Engineer: The target is a G5 domain-containing protein from Microbacteriaceae.

Target sequence: MRTTKQVEERTPIPFASSTVDDANLDAGTTAVAVVGVAGEKLTTWSVVYEDGVEISRSVASEATSIAPVNEVIANGTRQPAPAPEPVVAPAPEPVAEAGNGCDTNYADACVPIDSDVDCAGGSGNGPSYVAGPVRIVGSDIYDLDRDGDGIACD

Starting minibinder: SLSESEKFNIARRVLNILQVFLQRMEEAPEGGVEFLKEQMIEAVEKVFQQYSPEKAEKFVEKVREILEKGLSSEESFMAFMEAVLKVLQ

Predicted complex (target, then binder):
Amino acid sequence: MRTTKQVEERTPIPFASSTVDDANLDAGTTAVAVVGVAGEKLTTWSVVYEDGVEISRSVASEATSIAPVNEVIANGTRQPAPAPEPVVAPAPEPVAEAGNGCDTNYADACVPIDSDVDCAGGSGNGPSYVAGPVRIVGSDIYDLDRDGDGIACD
Amino acid sequence: SLSESEKFNIARRVLNILQVFLQRMEEAPEGGVEFLKEQMIEAVEKVFQQYSPEKAEKFVEKVREILEKGLSSEESFMAFMEAVLKVLQ
């Protein structure tokens, strides 16, 4: 005796994984930006039985019942600030007499010559302050460029 | 044993996974909910395997028990997160 039945089969649809750069995430670290979710394909088979034994099957329909969501991994690209050039010893350079009282290790703004200089609006206590942005062209003797990207007080 | 920052990271990652999958389960056809539940368990297991492989298996067992009771309400969500925090102890 020959009978025909419909049989549903659920199979996973894999998700793809990709990586994007994230400048707000430190280099050497990763984070899941989008959680991957496998999809599901629903296949309906038309199955023919003879005396209770399967003798053939064919696809009656196929559909994506759950769309996959691809994974995205954020790969950190934020570089630590370049290490300050090693100051093996504080070279006791006589402070070149800056004609306008500006330290020659810095450009784009006038950094005063003092025992210490901090960024205006920051948490430092002086005695002198400079408003940014300031470009380091020599040695960062006041540690104004904490992240080491060559631009301080920004 | 796990540091406090590791416990915090595990909890955050599990919460994110749970939120993603609960949203997908609400959108899924009825027959697809079980498939999504299994994926959620697998994703959570991977999180625990990164930090404490021996706890991952025990946690998966707890999660399966909770899912059989249903995650249909905010009450069930809170019970799930409480179970996560207990496993992290």
């Amino acid at each position: 005796m020959r009978t025909t039945k419909q049989v549903e089969e659920r199979t996973p649809i894999p998700f793809a994984s990709s990586t994007v750069d994230d400048a707000n995430l430190d280099a050497g670290t990763t984070a899941v930006a989008v959680v991957g979710v496998a999809g599901e394909k629903l296949t309906t088979w038309s199955v023919v039985y003879e005396d209770g034994v399967e003798i053939s099957r064919s696809v009656a329909s196929e559909a994506t019942s759950i769309a996959p969501v691809n994974e995205v991994i954020a790969n950190g690209t934020r570089q630590p600030a370049p290490a300050p050039e090693p100051v093996v010893a504080p070279a006791p350079e006589p402070v070149a007499e800056a004609g306008n009282g500006c330290d020659t290790n810095y450009a784009d703004a006038c950094v005063p010559i003092d025992s210490d200089v901090d960024c205006a609006g920051g948490s430092g206590n002086g005695p002198s302050y400079v408003a940014g942005p300031v470009r380091i062209v020599g040695s960062d003797i006041y540690d104004l460029d904490r992240d080491g990207d060559g631009i301080a007080c920004d | 044993s796990l540091s406090e920052s590791e416990k915090f990271n595990i909890a955050r990652r599990v919460l994110n996974i749970l939120q993603v999958f609960l949203q997908r389960m609400e959108e899924a056809p009825e027959g697809g909910v079980e498939f999504l539940k299994e994926q959620m368990i697998e994703a959570v297991e991977k999180v625990f395997q990164q930090y404490s492989p021996e706890k991952a298996e025990k946690f998966v067992e707890k999660v399966r028990e909770i899912l059989e009771k249903g995650l249909s309400s905010e009450e069930s969500f809170m019970a799930f997160m409480e179970a996560v925090l207990k496993v992290l102890q």

Analyst: The structures and binding effects described here, however plausible, are computed predictions rather than measurements.

Engineer: How does the binder fare with tyrosine in place of Arg24, on helix 1?

Analyst: It ranks far worse, so the starting design remains the current lead. Arg24 only grazes the target's Ala67 and Val69, yet with tyrosine the binder cannot be placed reliably. A large, rigid ring may fit less easily than flexible arginine, but such light contacts do not explain the drop.

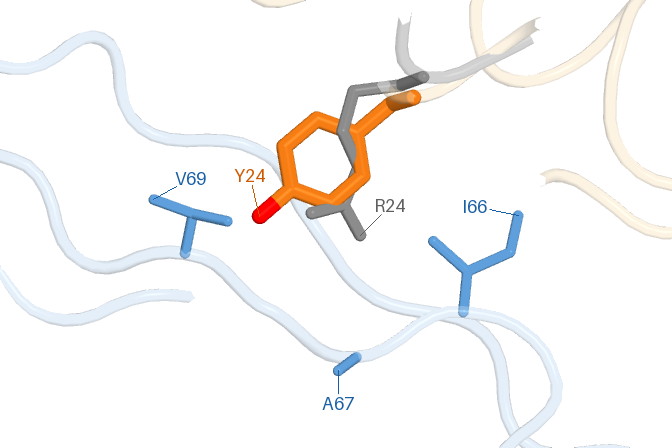
Tyrosine in place of Arg24, with the old side chain gray, the new one orange, and target Ile66, Ala67 and Val69 blue. In every panel, a dashed line is a polar contact in that particular model; the description keeps to bonds found in a majority of the models.

Engineer: What about leucine in place of Val20, a turn earlier on that helix?

Analyst: This candidate also ranks far worse and is dropped. Val20 rests against the target's Val35, while the leucine version has no dependable pose. Both side chains are hydrophobic, so the likely difficulty is leucine's extra length or different branching.

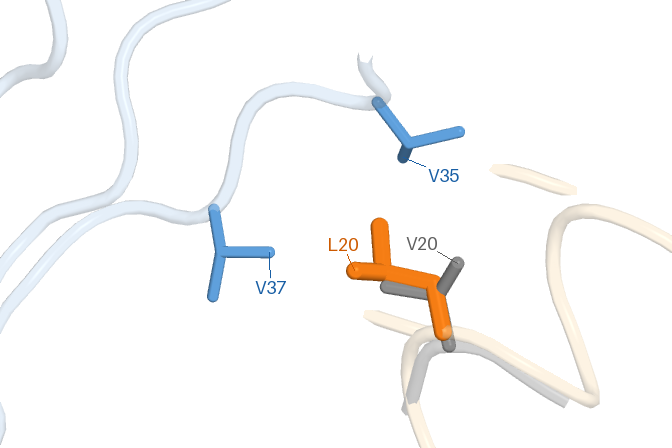
Leucine in place of Val20 near target Val35 and Val37, with the variant laid onto the earlier design's pose.

Engineer: The next candidate has asparagine in place of Arg13 on helix 1 and serine in place of Gly32 on helix 2.

Analyst: It ranks far better and becomes the current lead, so both edits carry forward. Arg13 has no lasting contact, and Asn13 just brushes target Val32. Gly32 only skims target Arg10, Glu40 and Ile66, whereas serine, with its small hydroxyl-bearing side chain, hydrogen-bonds to the first two and packs against the third. That is a plausible source of the gain, but the edits arrive together and neither can take the credit alone.

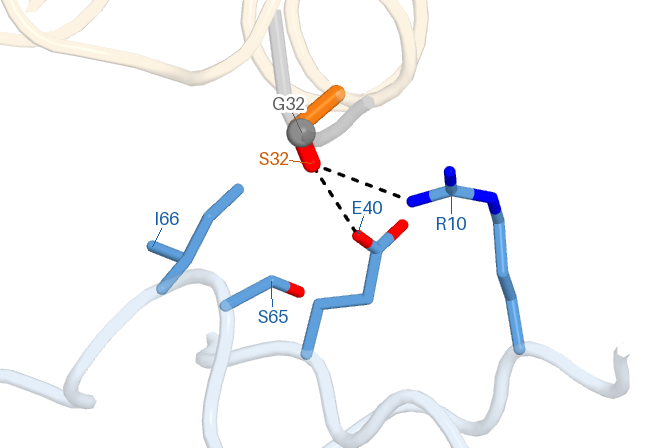
Serine in place of Gly32, with target Arg10, Glu40, Ser65 and Ile66.

Engineer: On that design, what does tryptophan in place of Arg24 do?

Analyst: It ranks far worse, and arginine stays. In the current lead, Arg24 hydrogen-bonds to the backbone of target Ala67. With tryptophan, no trustworthy arrangement of the complex emerges, perhaps because the bulky ring is hard to accommodate.

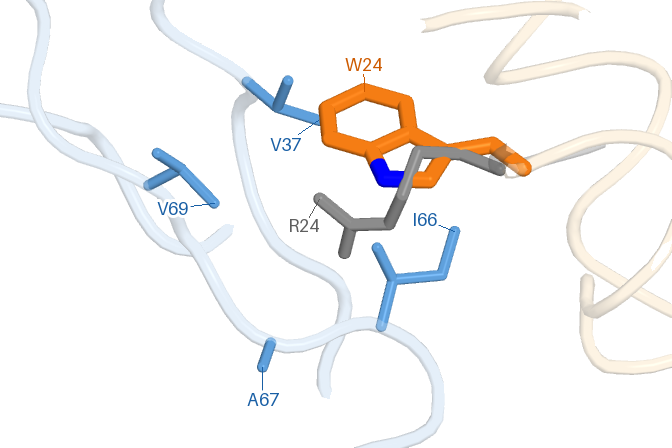
Tryptophan in place of Arg24, laid onto the earlier design's pose beside target Val37, Ile66, Ala67 and Val69.

Engineer: And glutamine in place of Arg24?

Analyst: That ranks worse and is not kept. Gln24 lies against target Ile66 instead of bonding to the Ala67 backbone. Elsewhere, binder Arg12 gains a hydrogen bond to the backbone of target Val32, binder Asn13 meets target Val35, and binder Val20 moves from that valine to target Val37. Binder Phe21 loses target Val37, and binder Ser32 loses its bond to target Arg10. The losses appear to outweigh the gains.

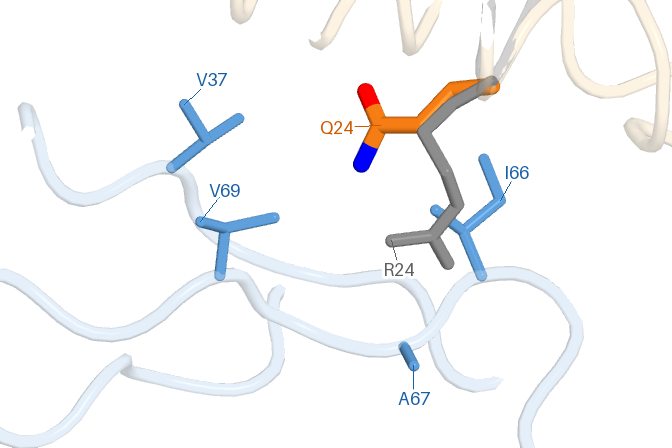
Glutamine in place of Arg24 near target Val37, Ile66, Ala67 and Val69, with the old binder laid onto the new pose.

Engineer: Over on helix 4, what happens with methionine in place of Phe80?

Analyst: The candidate ranks better, and Met80 joins Asn13 and Ser32 in the current lead. Neither side chain at position 80 keeps contact with the target. However, binder Asn13 now packs against target Val32 and hydrogen-bonds to its backbone. Flexible methionine may let the binder's helices settle differently, which would make the benefit indirect.

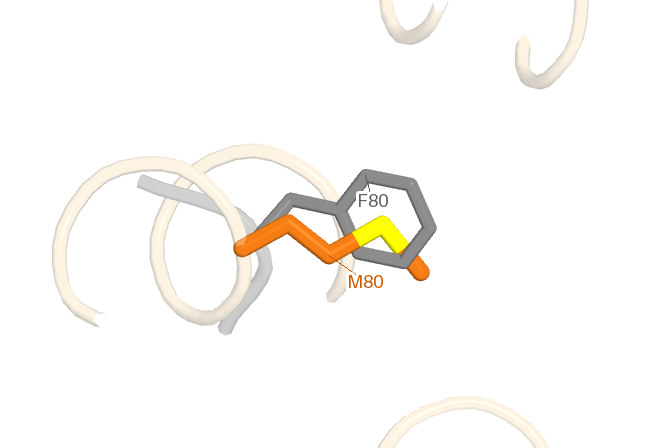
Methionine in place of Phe80, with no target residue close enough to be drawn.

Engineer: How about proline in place of Glu30, at the start of helix 2?

Analyst: It ranks about the same, so the current lead keeps glutamate. Neither residue engages the target steadily, and proline is often tolerated where a helix begins. The backbone of binder Gly31 loses its hydrogen bond to target Arg10, apparently at little cost.

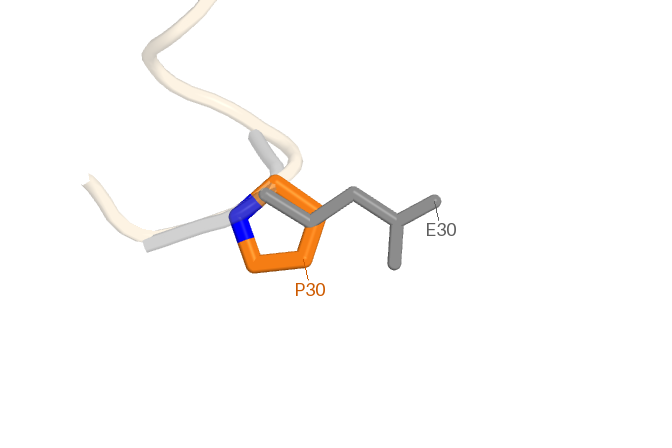
Proline in place of Glu30, with no target residue near enough to show.

Engineer: Back on helix 1, what comes of aspartate in place of Asn16?

Analyst: It ranks far worse and is set aside. Asn16 hydrogen-bonds to the backbone of target Val32, while aspartate only brushes target Val32 and Val35. The shapes are similar, but aspartate lacks the amide's hydrogen-bond donor and carries a negative charge, which is probably costly beside valines and backbone carbonyls.

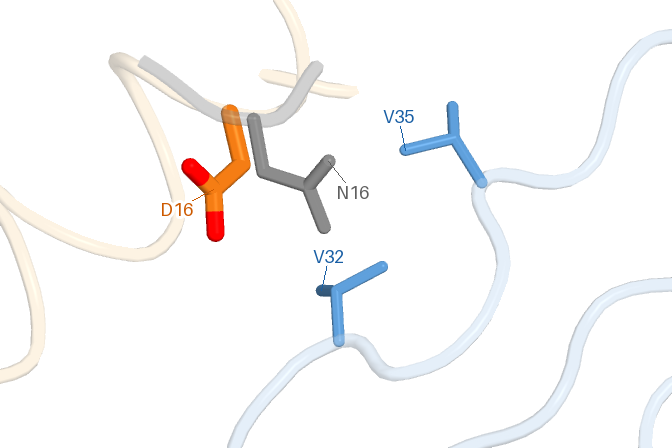
Aspartate in place of Asn16, with target Val32 and Val35.

Engineer: Suppose helix 1 has isoleucine in place of Arg12 together with tryptophan in place of Arg24.

Analyst: The pair ranks worse, and neither edit is kept. Arg12 lightly touches target Leu25, Thr30 and Ala31, whereas isoleucine makes no steady contact. Arg24 by now only skims target Val37, Ile66, Ala67 and Val69, and tryptophan packs against all of these but the alanine. Added hydrophobic contact is therefore no guarantee of improvement. Tryptophan does find a pose this time, but both Ile12 and Met80 differ from its earlier setting, so the reason is unclear.

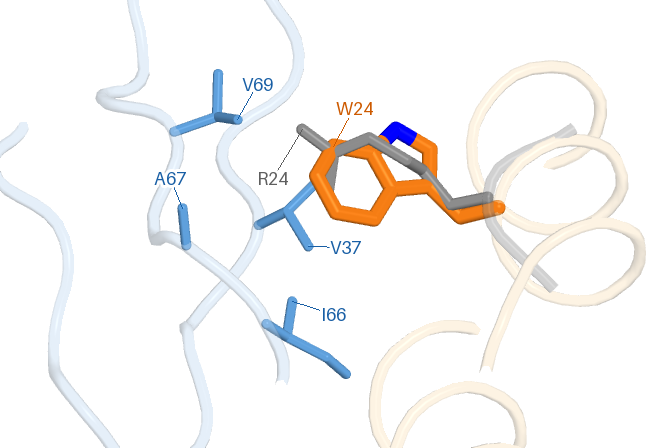
Tryptophan in place of Arg24, with target Val37, Ile66, Ala67 and Val69.

Engineer: What about aspartate in place of Asn13 with leucine in place of Ile17, on the same helix?

Analyst: This candidate ranks far worse, leaving the current lead unchanged. Asn13 hydrogen-bonds to the backbones of target Thr30 and Val32 and packs against that valine, and aspartate holds none of this. Leu17 still meets target Val35, as isoleucine does. The losses spread, with binder Asn16 giving up its backbone bond, binder Phe21 leaving target Val35, and binder Phe35 leaving target Ala38. A carboxylate may be a poor partner for this backbone, though leucine could share the blame.

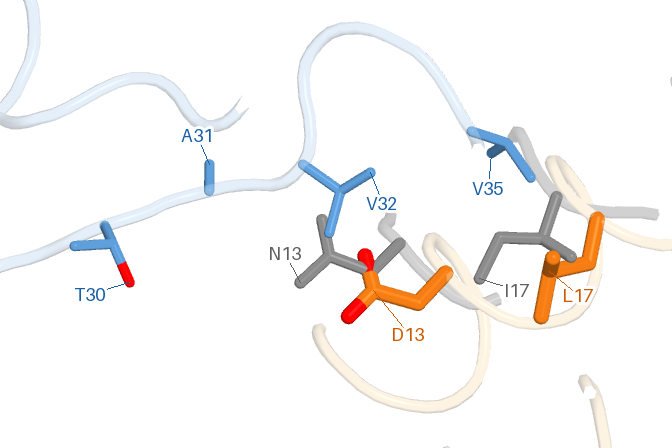
Aspartate in place of Asn13 and leucine in place of Ile17, with target Thr30, Ala31, Val32 and Val35.

Engineer: Next is asparagine in place of Ile17, plus histidine in place of Gln39 on helix 2.

Analyst: Together they rank far worse and are dropped. The binder takes a different pose, in which Asn17 hydrogen-bonds to the backbones of target Ala33 and Val35 and leans on target Val34, replacing isoleucine's packing against Val35. Gln39 packs against target Val37 and Ala38 and bonds to the latter's backbone, but histidine keeps only the Val37 contact. The new hydrogen bonds seem not to repay what is lost, although the two edits cannot be judged separately.

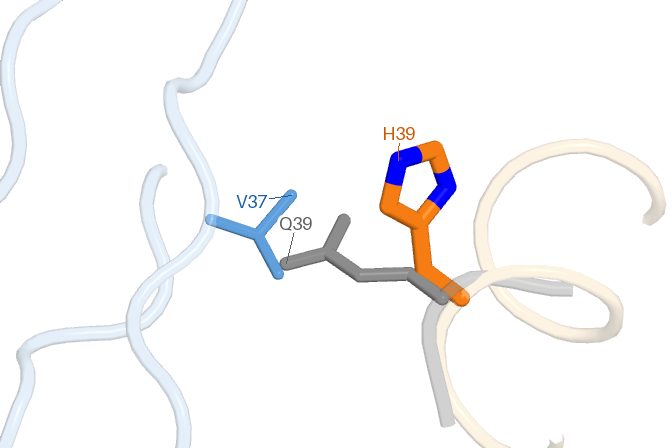
Histidine in place of Gln39 beside target Val37, with the old binder laid onto the new pose.

Engineer: In the loop between helices 1 and 2, how does leucine in place of Ala28 fare?

Analyst: It ranks far worse, so alanine remains. Ala28 just reaches target Ile66, and with leucine the binder's position becomes uncertain. The loop may lack room for a larger side chain, even with a hydrophobic neighbour on offer.

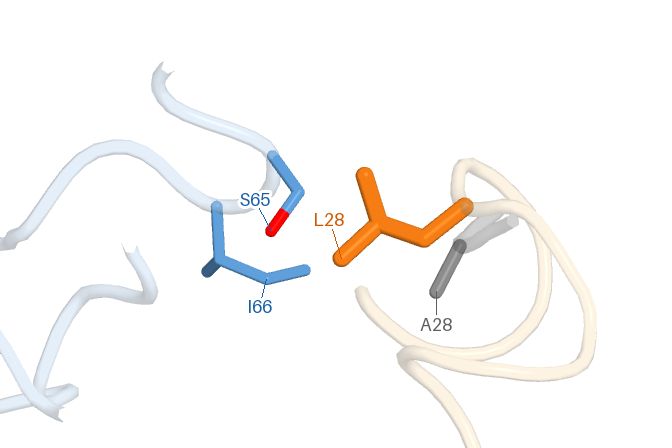
Leucine in place of Ala28, laid onto the earlier design's pose near target Ser65 and Ile66.

Engineer: What does tyrosine in place of Asn16 give?

Analyst: The ranking is essentially unchanged, and the current lead stands. Asparagine's bond to the target's Val32 backbone gives way to packing against target Val32 and Val35 and a bond to the backbone of target Ala33. Meanwhile, binder Gly31 loses its bond to target Arg10, and binder Gln39 comes off target Val37. It looks like an even trade.

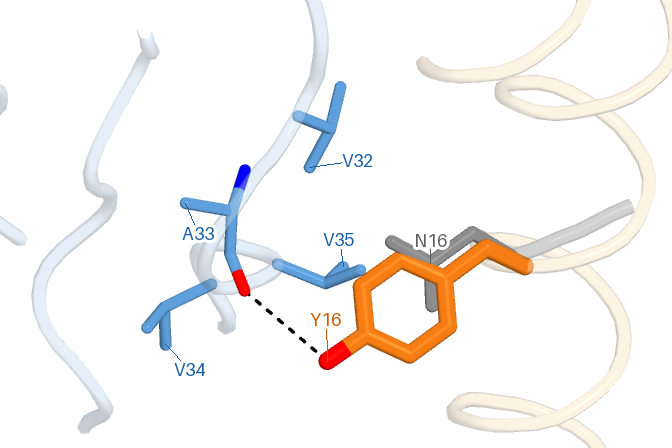
Tyrosine in place of Asn16, with target Val32, Ala33, Val34 and Val35.

Engineer: And tryptophan in place of Ile17?

Analyst: That one ranks far worse and goes no further. Tryptophan sits against target Val35 as isoleucine does, but the pose shifts. The binder's Val20 and Phe21 both lose that valine, and its Asn16 loses the bond to target Val32. The large ring probably keeps its own contact by displacing its neighbours.

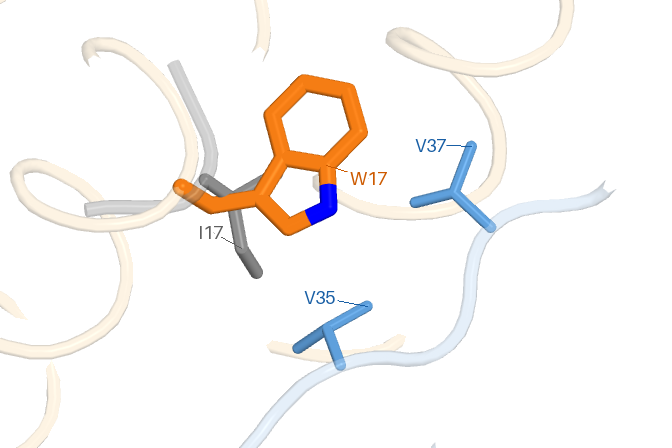
Tryptophan in place of Ile17 near target Val35 and Val37, with the old binder laid onto the new pose.

Engineer: How does a candidate with leucine in place of Asn16 and valine in place of Ile17 compare?

Analyst: It ranks about level with the current lead and does not replace it. Leu16 exchanges the backbone hydrogen bond for packing against target Val32 and Val35. Val17, which branches close to the backbone like isoleucine, preserves the contact with target Val35. Modest hydrophobic side chains seem to suit this valine-rich stretch.

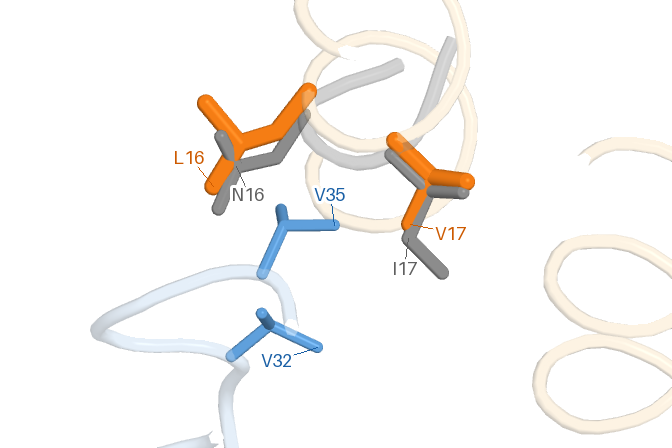
Leucine in place of Asn16 and valine in place of Ile17, with target Val32 and Val35.

Engineer: What about serine in place of Asn16?

Analyst: Again the rank is about the same, and asparagine stays. Serine loses the bond to target Val32 and only grazes target Val35, so that bond appears dispensable even without packing to replace it. This points to charge as the likelier reason for aspartate's poor showing here.

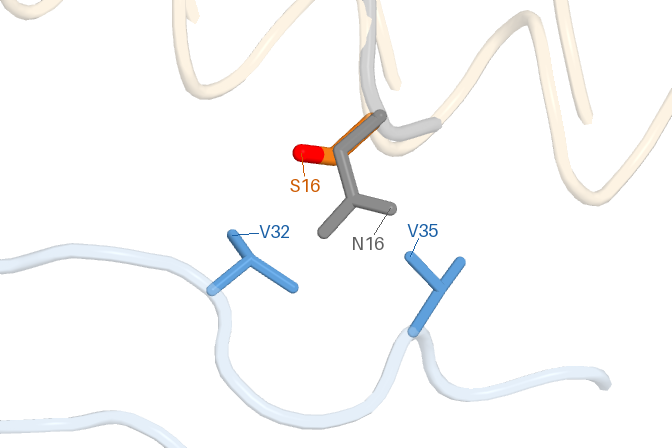
Serine in place of Asn16, with target Val32 and Val35.

Engineer: On helix 2, what is the effect of glutamate in place of Gly31?

Analyst: It ranks much the same and is not adopted. Glycine's backbone hydrogen-bonds to target Arg10, while glutamate makes only glancing contact with it. Opposite charges might be expected to pair, but no steady salt bridge appears.

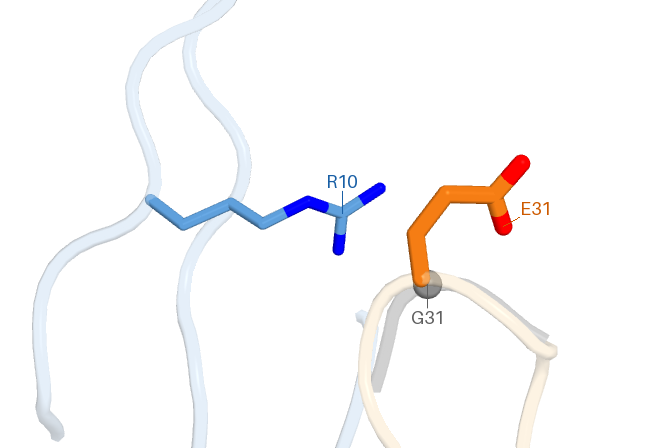
Glutamate in place of Gly31, with target Arg10.

Engineer: And histidine in place of Arg24?

Analyst: This candidate ranks on a par with the current lead, which stays. Histidine packs against target Val37, replacing arginine's faint contacts with target Val37, Ile66, Ala67 and Val69. So arginine is not essential, and a small ring is tolerated. Size may count against tyrosine and tryptophan, but it cannot explain glutamine, and those edits sit in different backgrounds.

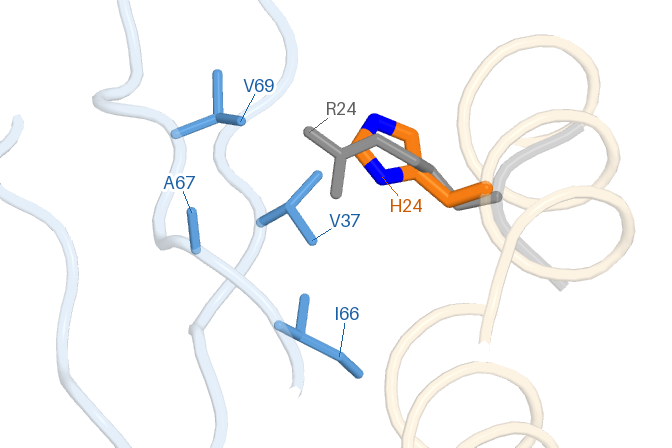
Histidine in place of Arg24, with target Val37, Ile66, Ala67 and Val69.

Engineer: Which design ranks best overall?

Analyst: The one with asparagine in place of Arg13, serine in place of Gly32 and methionine in place of Phe80. It ranks far better than the start, and its interface is predicted with confidence.

Final sequence: SLSESEKFNIARNVLNILQVFLQRMEEAPEGSVEFLKEQMIEAVEKVFQQYSPEKAEKFVEKVREILEKGLSSEESFMAMMEAVLKVLQ

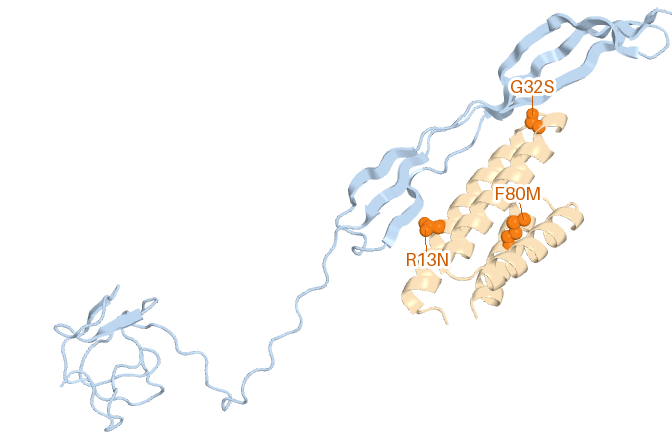
The whole final complex, with the target pale blue, the binder pale orange, and the binder's changed side chains, Asn13, Ser32 and Met80, as orange spheres.

Engineer: What does this target want from a binder?

Analyst: The predictions favor closely fitted hydrophobic packing, flanked by neutral side chains that make hydrogen bonds. On binder helix 1, Ile17, Val20 and Phe21 gather around target Val35, with the phenylalanine also reaching target Val37. Beside them, the amide of binder Asn13 bonds to the target backbone at Thr30 and Val32. Binder position 16 accepts uncharged side chains of quite different sizes.

On binder helix 2, small, polar Ser32 links target Arg10 and Glu40. The binder's aromatic Phe35 covers target Pro12 and Ala38 through Glu40, its hydrophobic Leu36 meets target Ile66, and its Gln39 amide bonds to the backbone of target Ala38. The case for binder Phe21, Phe35 and Leu36 rests on modelled contacts alone. Away from the interface, methionine is favored over phenylalanine at binder position 80.

In the binder, the predictions argue against aspartate at 16, tryptophan at 17, leucine at 20 or 28, and tyrosine, tryptophan or glutamine at 24, where arginine or histidine serves. Aspartate at 13, leucine or asparagine at 17 and histidine at 39 are also suspect, though each appears only in a pair. Above all, the predictions favor side chains that let both helices keep their fit against the target.